# Minibinder design review: a YokE-like PH domain target

The target is the YokE-like PH domain-containing protein from Loigolactobacillus bifermentans.

Target sequence: MLEPVSHGSIWDEVIEMNTYLEIIENQQAQFCYTNLYFTADSLQLTYTAGKQSTRRDTLDLTQIKQGIQDEFLGATRISFHYGDREYVFFSQGNGIIEYLTDHLGDQLVKIARTENAS

Starting minibinder sequence: QNFAFSLILMLFELYKKYLKKIKSKKEKKIAKEEFIKKVTKIYDQVKDDFSDDEKKEYEEIMKQA

The two are predicted to dock like this:
Amino acid sequence: MLEPVSHGSIWDEVIEMNTYLEIIENQQAQFCYTNLYFTADSLQLTYTAGKQSTRRDTLDLTQIKQGIQDEFLGATRISFHYGDREYVFFSQGNGIIEYLTDHLGDQLVKIARTENAS
Amino acid sequence: QNFAFSLILMLFELYKKYLKKIKSKKEKKIAKEEFIKKVTKIYDQVKDDFSDDEKKEYEEIMKQA
């Protein structure tokens, strides 16, 4: 109980978080619950995909492409591409969006909600 | 209880909050379509893991949407 690491009060001191993840590959979506862990140069995702054993994806931050911060149902959504996969994260009020933006920052293009009434 | 059902519940709460903020009938229709599409995709992927009670709650959510 004297391990303050999981206690983190600022985002760059938060070691890991858990959240929902949508992985899109070959136009098929897969939903899972993942642990996220940022190092200086990577994002590690540890999750169970269906009935498979636990998987770990290690994503080189320099190879993350097409990072987008937009909205889904009025809440923030973050997505990016890595290789042939798209990784999608949803807001859930636990600080996950702030955690992601703190580490991914300038790799995310913010997209304002578009009004289509013209 | 599995994470997929928890995710559906979270999305339903987001959807309900969002509907309270939207003024346009067109935007409400789009929001409903987005919600139903996402939640149906989640449910269809993992519905075999849902309890009977969770399936009933899912059906009630879809009726309310």

All structures and binding outcomes here are computed predictions, with no experimental measurements behind them.

## Lys41 to Ile

The candidate with binder Lys41 changed to Ile is predicted to bind about as strongly as the starting design. In the binder's second helix, lysine only grazes target Ala29, whereas isoleucine rests against target Phe31. A branched hydrocarbon suits an aromatic neighbor, but the added contact brings no evident benefit, and the mutation is not kept.

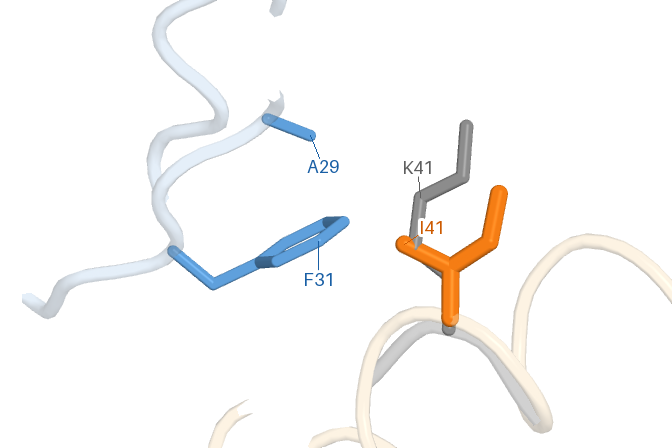
Binder Lys41 to Ile beside target Ala29 and Phe31, with the old side chain in gray, the new one in orange and target residues in blue. Only one of the repeated predictions is pictured each time, with dashes for its possible hydrogen bonds; only those that persist from model to model count as bonds in the text.

## Tyr15 to Arg

Changing binder Tyr15 to Arg seems to hurt predicted binding severely relative to the starting design. The tyrosine, in the first helix, lies against Leu73 in a target loop. With arginine, the binder can no longer be placed reliably on the target. A flexible, charged side chain is probably a poor substitute for a ring covering this hydrophobic residue. Tyr15 stays.

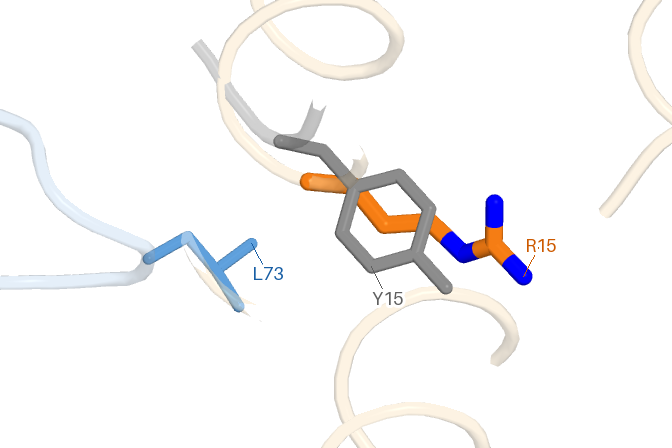
Binder Tyr15 to Arg beside target Leu73.

## Leu7 to Asp, Leu11 to Val, Lys26 to Leu and Ala31 to Phe

This candidate is expected to bind far less avidly than the starting design and is dropped. Originally, binder Leu7 meets target Tyr20 and Phe31, and binder Leu11 meets target Phe72. In the second helix, Lys26 has no lasting contact and Ala31 just reaches target Leu73.

No dependable bound arrangement emerges after the mutations. Burying aspartate among aromatic rings could be costly, valine may fall short, and phenylalanine may crowd the target loop, but these effects cannot be separated.

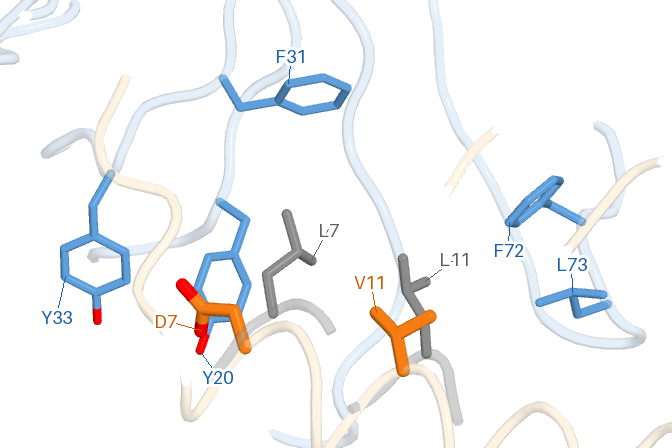
Binder Leu11 to Val and Leu7 to Asp, overlaid on the earlier design's pose, with target Tyr20, Phe31, Tyr33, Phe72 and Leu73.

## Leu7 to Ser, Lys26 to Met, Glu34 to Asp and Gln45 to Asn

Incorporating these mutations is predicted to reduce affinity, so the starting design remains the best design so far. Binder Ser7 only brushes target Tyr20 and loses leucine's contact with target Phe31. In the second helix, Asp34 engages target Phe72 more closely than glutamate does, Met26 makes no stable contact, and Asn45 skims target Ala29 much as glutamine does. Lost hydrophobic coverage at position 7 is a plausible cause, though it is not tested alone.

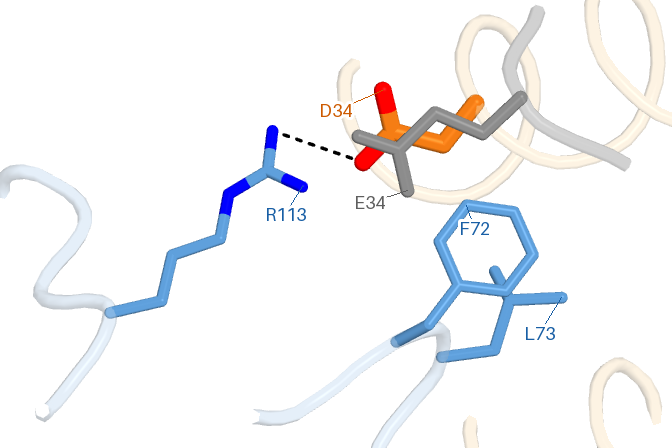
Binder Glu34 to Asp with target Phe72, Leu73 and Arg113.

## Ala31 to Phe, Phe35 to Thr, Ile42 to Val and Gln45 to Tyr

Assessed against the starting design, this candidate is computed to bind far less strongly and is set aside. All the mutations lie in the binder's second helix, where Phe35 covers target Leu73 and Ile42 covers target Phe31. Binder Ala31 and Gln45 make glancing contacts with target Leu73 and Ala29, respectively. The new complex is too uncertain to read. Shrinking the hydrophobic side chains may weaken the interface, or the new rings may fit poorly.

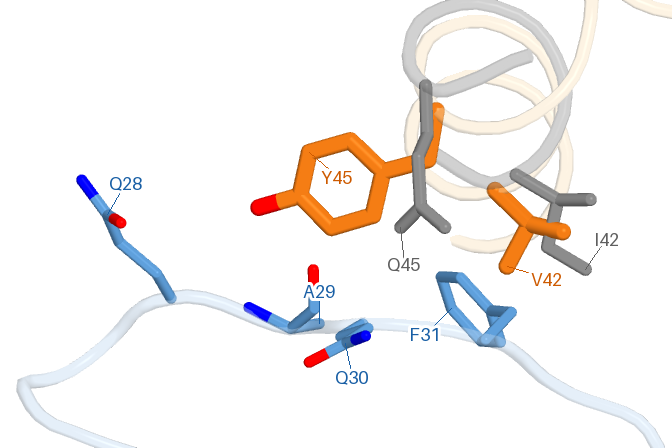
Binder Gln45 to Tyr and Ile42 to Val, overlaid on the earlier design's pose, with target Gln28, Ala29, Gln30 and Phe31.

## Lys38 to Val

Changing binder Lys38 to Val seems to do little to predicted binding, and the starting design stands. This second-helix lysine forms a salt bridge with target Glu22 and leans on target Phe72. Valine gives up the charge pair but touches both Phe31 and Phe72 of the target. The salt bridge thus appears replaceable, perhaps because nonpolar contact compensates.

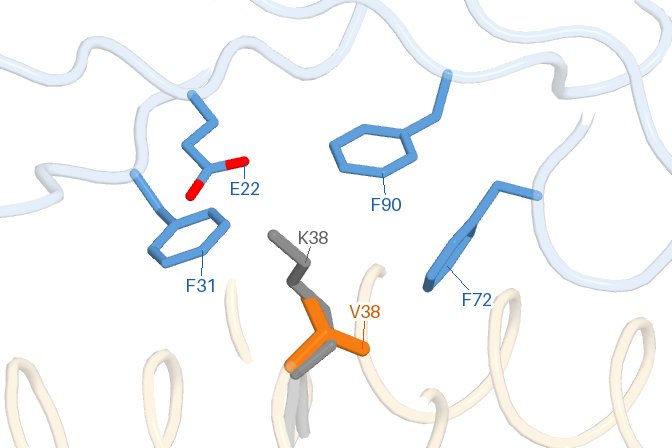
Binder Lys38 to Val with target Glu22, Phe31, Phe72 and Phe90.

## Leu14 to Ile, Lys38 to Val, Ile42 to Leu and Gln45 to Arg

This candidate is predicted to bind much less avidly than the starting design and is not kept. Beforehand, binder Leu14 sits against target Leu73 and Ala75, binder Lys38 pairs with target Glu22, binder Ile42 meets target Phe31, and binder Gln45 grazes target Ala29. Afterward, no trustworthy placement is found.

Because Val38 is tolerated alone, suspicion falls on the other mutations or their combination. Leucine and isoleucine are equal in size but branch differently, which can matter in a close fit.

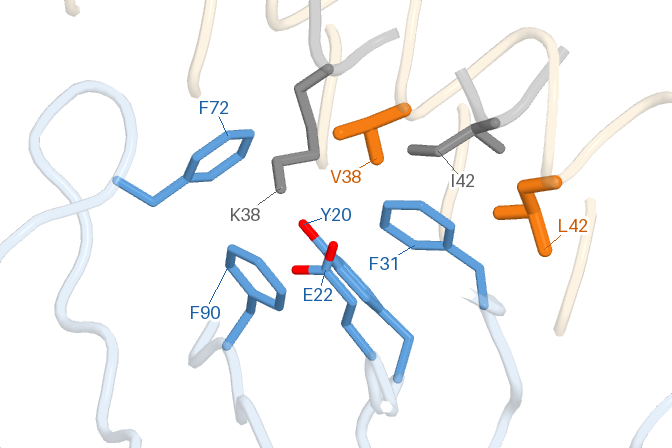
Binder Lys38 to Val and Ile42 to Leu with target Tyr20, Glu22, Phe31, Phe72 and Phe90.

## Ser6 to Asn

Replacing binder Ser6 with Asn is expected to boost affinity over the starting design. The first-helix serine sits against target Tyr20, while the larger, still polar asparagine only brushes it. The contacts do not explain the gain. Asn6 is carried forward in the new best design so far.

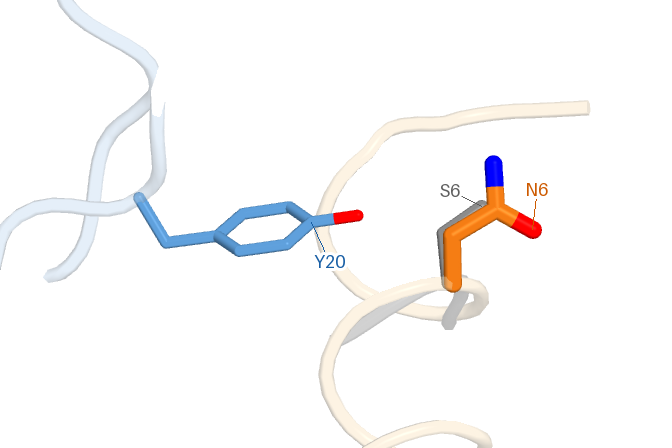
Binder Ser6 to Asn beside target Tyr20.

## Lys38 to Trp

With binder Lys38 changed to Trp, modelled binding is far weaker than in the best design so far. In that design, the lysine lies among target Phe31, Phe72 and Phe90 and forms its salt bridge with target Glu22. Tryptophan leaves the binder without a credible docking position. Since valine also removes the charge and is tolerated in the starting design, the bulk of the indole is the likelier problem. Lys38 stays.

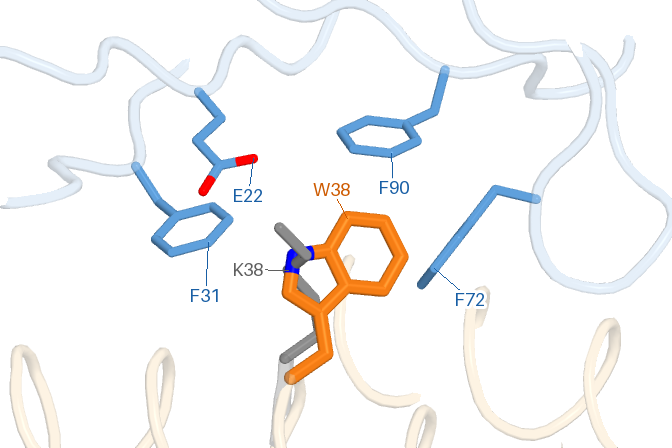
Binder Lys38 to Trp with target Glu22, Phe31, Phe72 and Phe90.

## Tyr18 to Met

Changing binder Tyr18 to Met seems to hurt greatly, leaving predicted binding far below that of the best design so far. Both side chains reach from the first helix to target Leu73 and Gly74, so the contacts alone do not account for the loss. Tyrosine's rigid ring or polar tip may supply something methionine lacks. Tyr18 is retained.

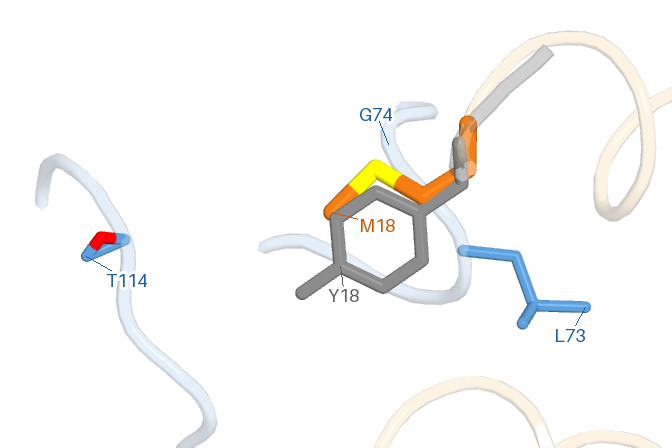
Binder Tyr18 to Met with target Leu73, Gly74 and Thr114.

## Phe3 to Trp

The candidate with binder Phe3 changed to Trp is predicted to bind more avidly than the best design so far. Near the start of the first helix, either ring lies against the target strand residues Tyr20, Phe31, Cys32 and Tyr33. With the partners unchanged, the larger indole probably covers this aromatic surface more fully. Trp3 joins Asn6 in the design carried forward.

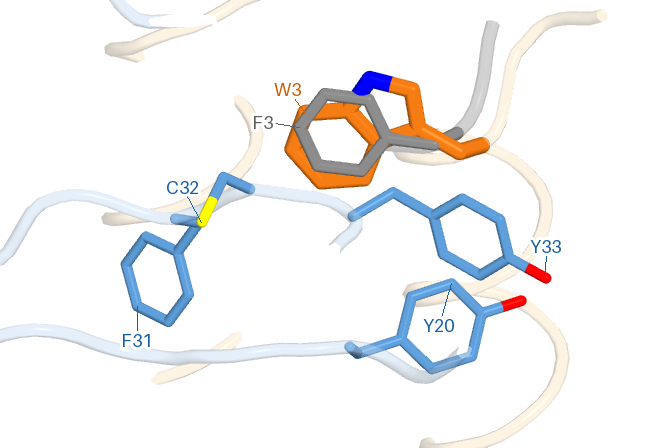
Binder Phe3 to Trp with target Tyr20, Phe31, Cys32 and Tyr33.

## Lys23 to Val, Glu27 to Lys, Phe35 to Ile and Ile42 to Arg

Incorporating these mutations is expected to reduce affinity sharply, and the best design so far is unchanged. Binder Lys23 sits in a loop with no persistent target contact. In the second helix, Glu27 lies near the similarly charged target Glu115, while binder Phe35 and Ile42 cover target Leu73 and Phe31, respectively.

The candidate has no reliable bound structure. Lys27 could relieve charge repulsion, but Arg42 brings a charge to a hydrophobic contact and Ile35 removes a ring. Either might outweigh any benefit.

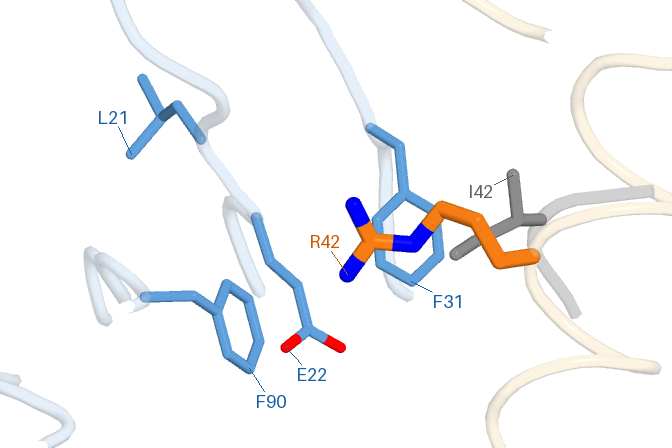
Binder Ile42 to Arg, overlaid on the earlier design's pose, with target Leu21, Glu22, Phe31 and Phe90.

## Glu34 to Arg

With binder Glu34 changed to Arg, the candidate is computed to bind about as strongly as the best design so far. The second-helix glutamate lightly contacts target Phe72, Leu73 and Arg113, whereas arginine settles against target Ala117. Tolerance of a charge reversal suggests that charge matters little here. The mutation is not adopted.

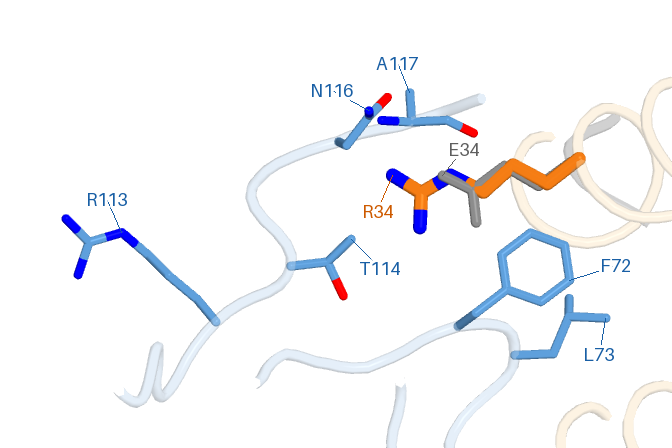
Binder Glu34 to Arg with target Phe72, Leu73, Arg113, Thr114, Asn116 and Ala117.

## Leu14 to Phe, Tyr18 to Glu, Glu34 to Leu and Lys41 to Trp

Together these mutations seem to hurt predicted binding relative to the best design so far, and none is kept. Binder Phe14 retains target Ala75 and adds target Phe90. Binder Leu34 engages target Phe72 and Ala117, and binder Trp41 extends beyond target Phe31 to target Ile24 and Ala29. Binder Glu18 keeps target Leu73 and trades a hydrogen bond to target Arg113 for a salt bridge, but loses target Gly74.

Elsewhere, target Phe31 gains contact with binder Ala4 and Leu7, while losing binder Lys38 and a backbone hydrogen bond from binder Gln45. The added contacts apparently fail to offset the losses, although no single mutation can be blamed.

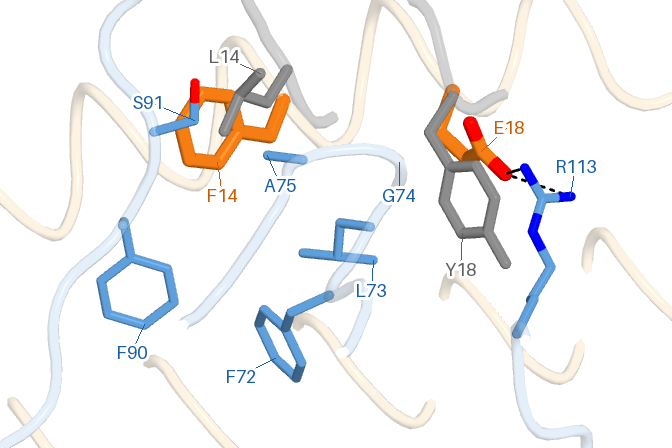
Binder Leu14 to Phe and Tyr18 to Glu with target Phe72, Leu73, Gly74, Ala75, Phe90, Ser91 and Arg113.

## Leu7 to Met

The candidate with binder Leu7 changed to Met is expected to bind about as well as the best design so far. Leucine here contacts target Tyr20, and the longer, flexible methionine also reaches target Phe31 and Phe90. Binder Lys38 gains contact with target Glu22 as well. Methionine suits aromatic surroundings, but it offers no clear advantage alone and is not carried forward from this candidate.

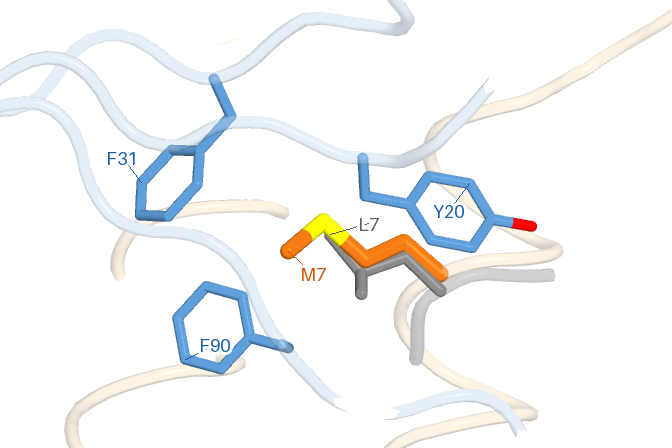
Binder Leu7 to Met with target Tyr20, Phe31 and Phe90.

## Met10 to Tyr

Replacing binder Met10 with Tyr is predicted to reduce affinity relative to the best design so far. The first-helix methionine spans target Tyr20 and Gln92. Tyrosine keeps the latter and hydrogen-bonds to the backbone of target Ser91, but leaves target Tyr20. The new polar bond may be poor compensation for uncovering that ring. Met10 stays.

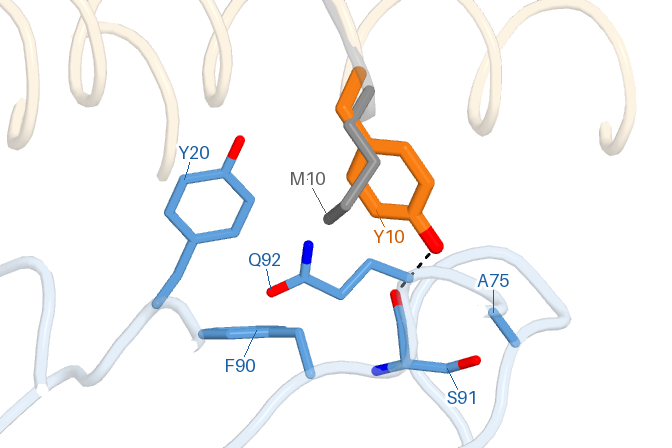
Binder Met10 to Tyr with target Tyr20, Ala75, Phe90, Ser91 and Gln92.

## Leu7 to Met, Leu14 to Asn, Val46 to His and Met62 to Leu

This candidate is predicted to bind more strongly than the best design so far, and all its mutations are kept. Binder Met7 again extends from target Tyr20 to target Phe31 and Phe90. In the second helix, where Val46 has no regular partner, His46 lies against target Phe31 and hydrogen-bonds to its backbone. Binder Asn14 only skims target Leu73 and Ala75, loosening leucine's contact with the latter. Position 62, in the third helix, has no stable target contact either way.

Binder Glu27 also gains a hydrogen bond to target Asn116, and binder Gln45 gains one to the backbone of target Ala29 while losing its packing against target Phe31. Since Met7 alone is neutral, His46 is a plausible contributor, but its effect is not isolated.

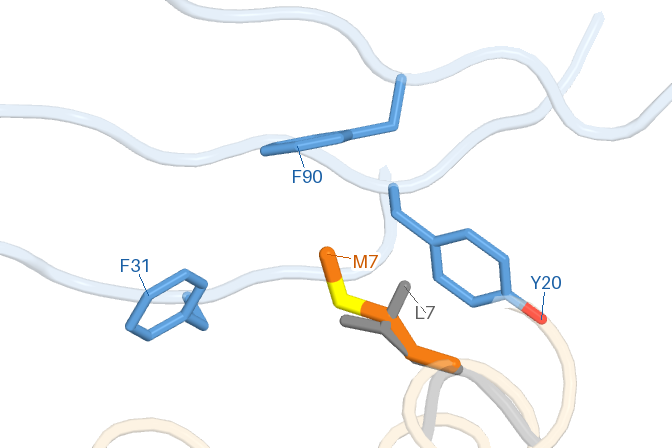
Binder Leu7 to Met beside target Tyr20, Phe31 and Phe90.

## The resulting design and what the target favors

The best design overall combines Phe3 to Trp, Ser6 to Asn, Leu7 to Met, Leu14 to Asn, Val46 to His and Met62 to Leu. It is predicted to bind far better than the starting design, with a confidently modelled interface.

Final sequence: QNWAFNMILMLFENYKKYLKKIKSKKEKKIAKEEFIKKVTKIYDQHKDDFSDDEKKEYEEILKQA

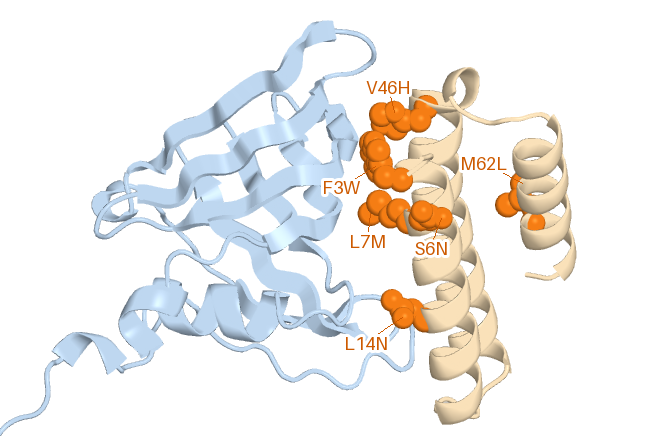
The final complex, with the target in pale blue, the binder in pale orange and side chains that differ from the start as orange spheres.

The predictions favor hydrophobic coverage of target Tyr20 and Phe31. On the binder, that means a large aromatic at position 3, leucine or methionine at 7, methionine at 10 and probably isoleucine at 42. Target Phe72, Leu73 and Gly74 form a neighboring patch, covered by binder Leu11, Tyr15, Tyr18 and Phe35, and both tyrosines are worth preserving.

Among polar binder residues, Asn6 is favored for reasons that remain unclear. Gln45 and His46 offer hydrogen bonds to the target's strand backbone, and Glu27 offers one to target Asn116, though their separate value is unknown. Binder position 38 accepts lysine or valine, while 34 and 41 tolerate some change.

The predictions argue against arginine at binder position 15, methionine at 18, tryptophan at 38 and, less severely, tyrosine at 10. Small polar residues at 7 and replacements at 35 or 42 also look risky, although that evidence comes only from combined mutations. Extra contacts do not by themselves improve predicted binding, so preserving the fit over both hydrophobic patches comes first.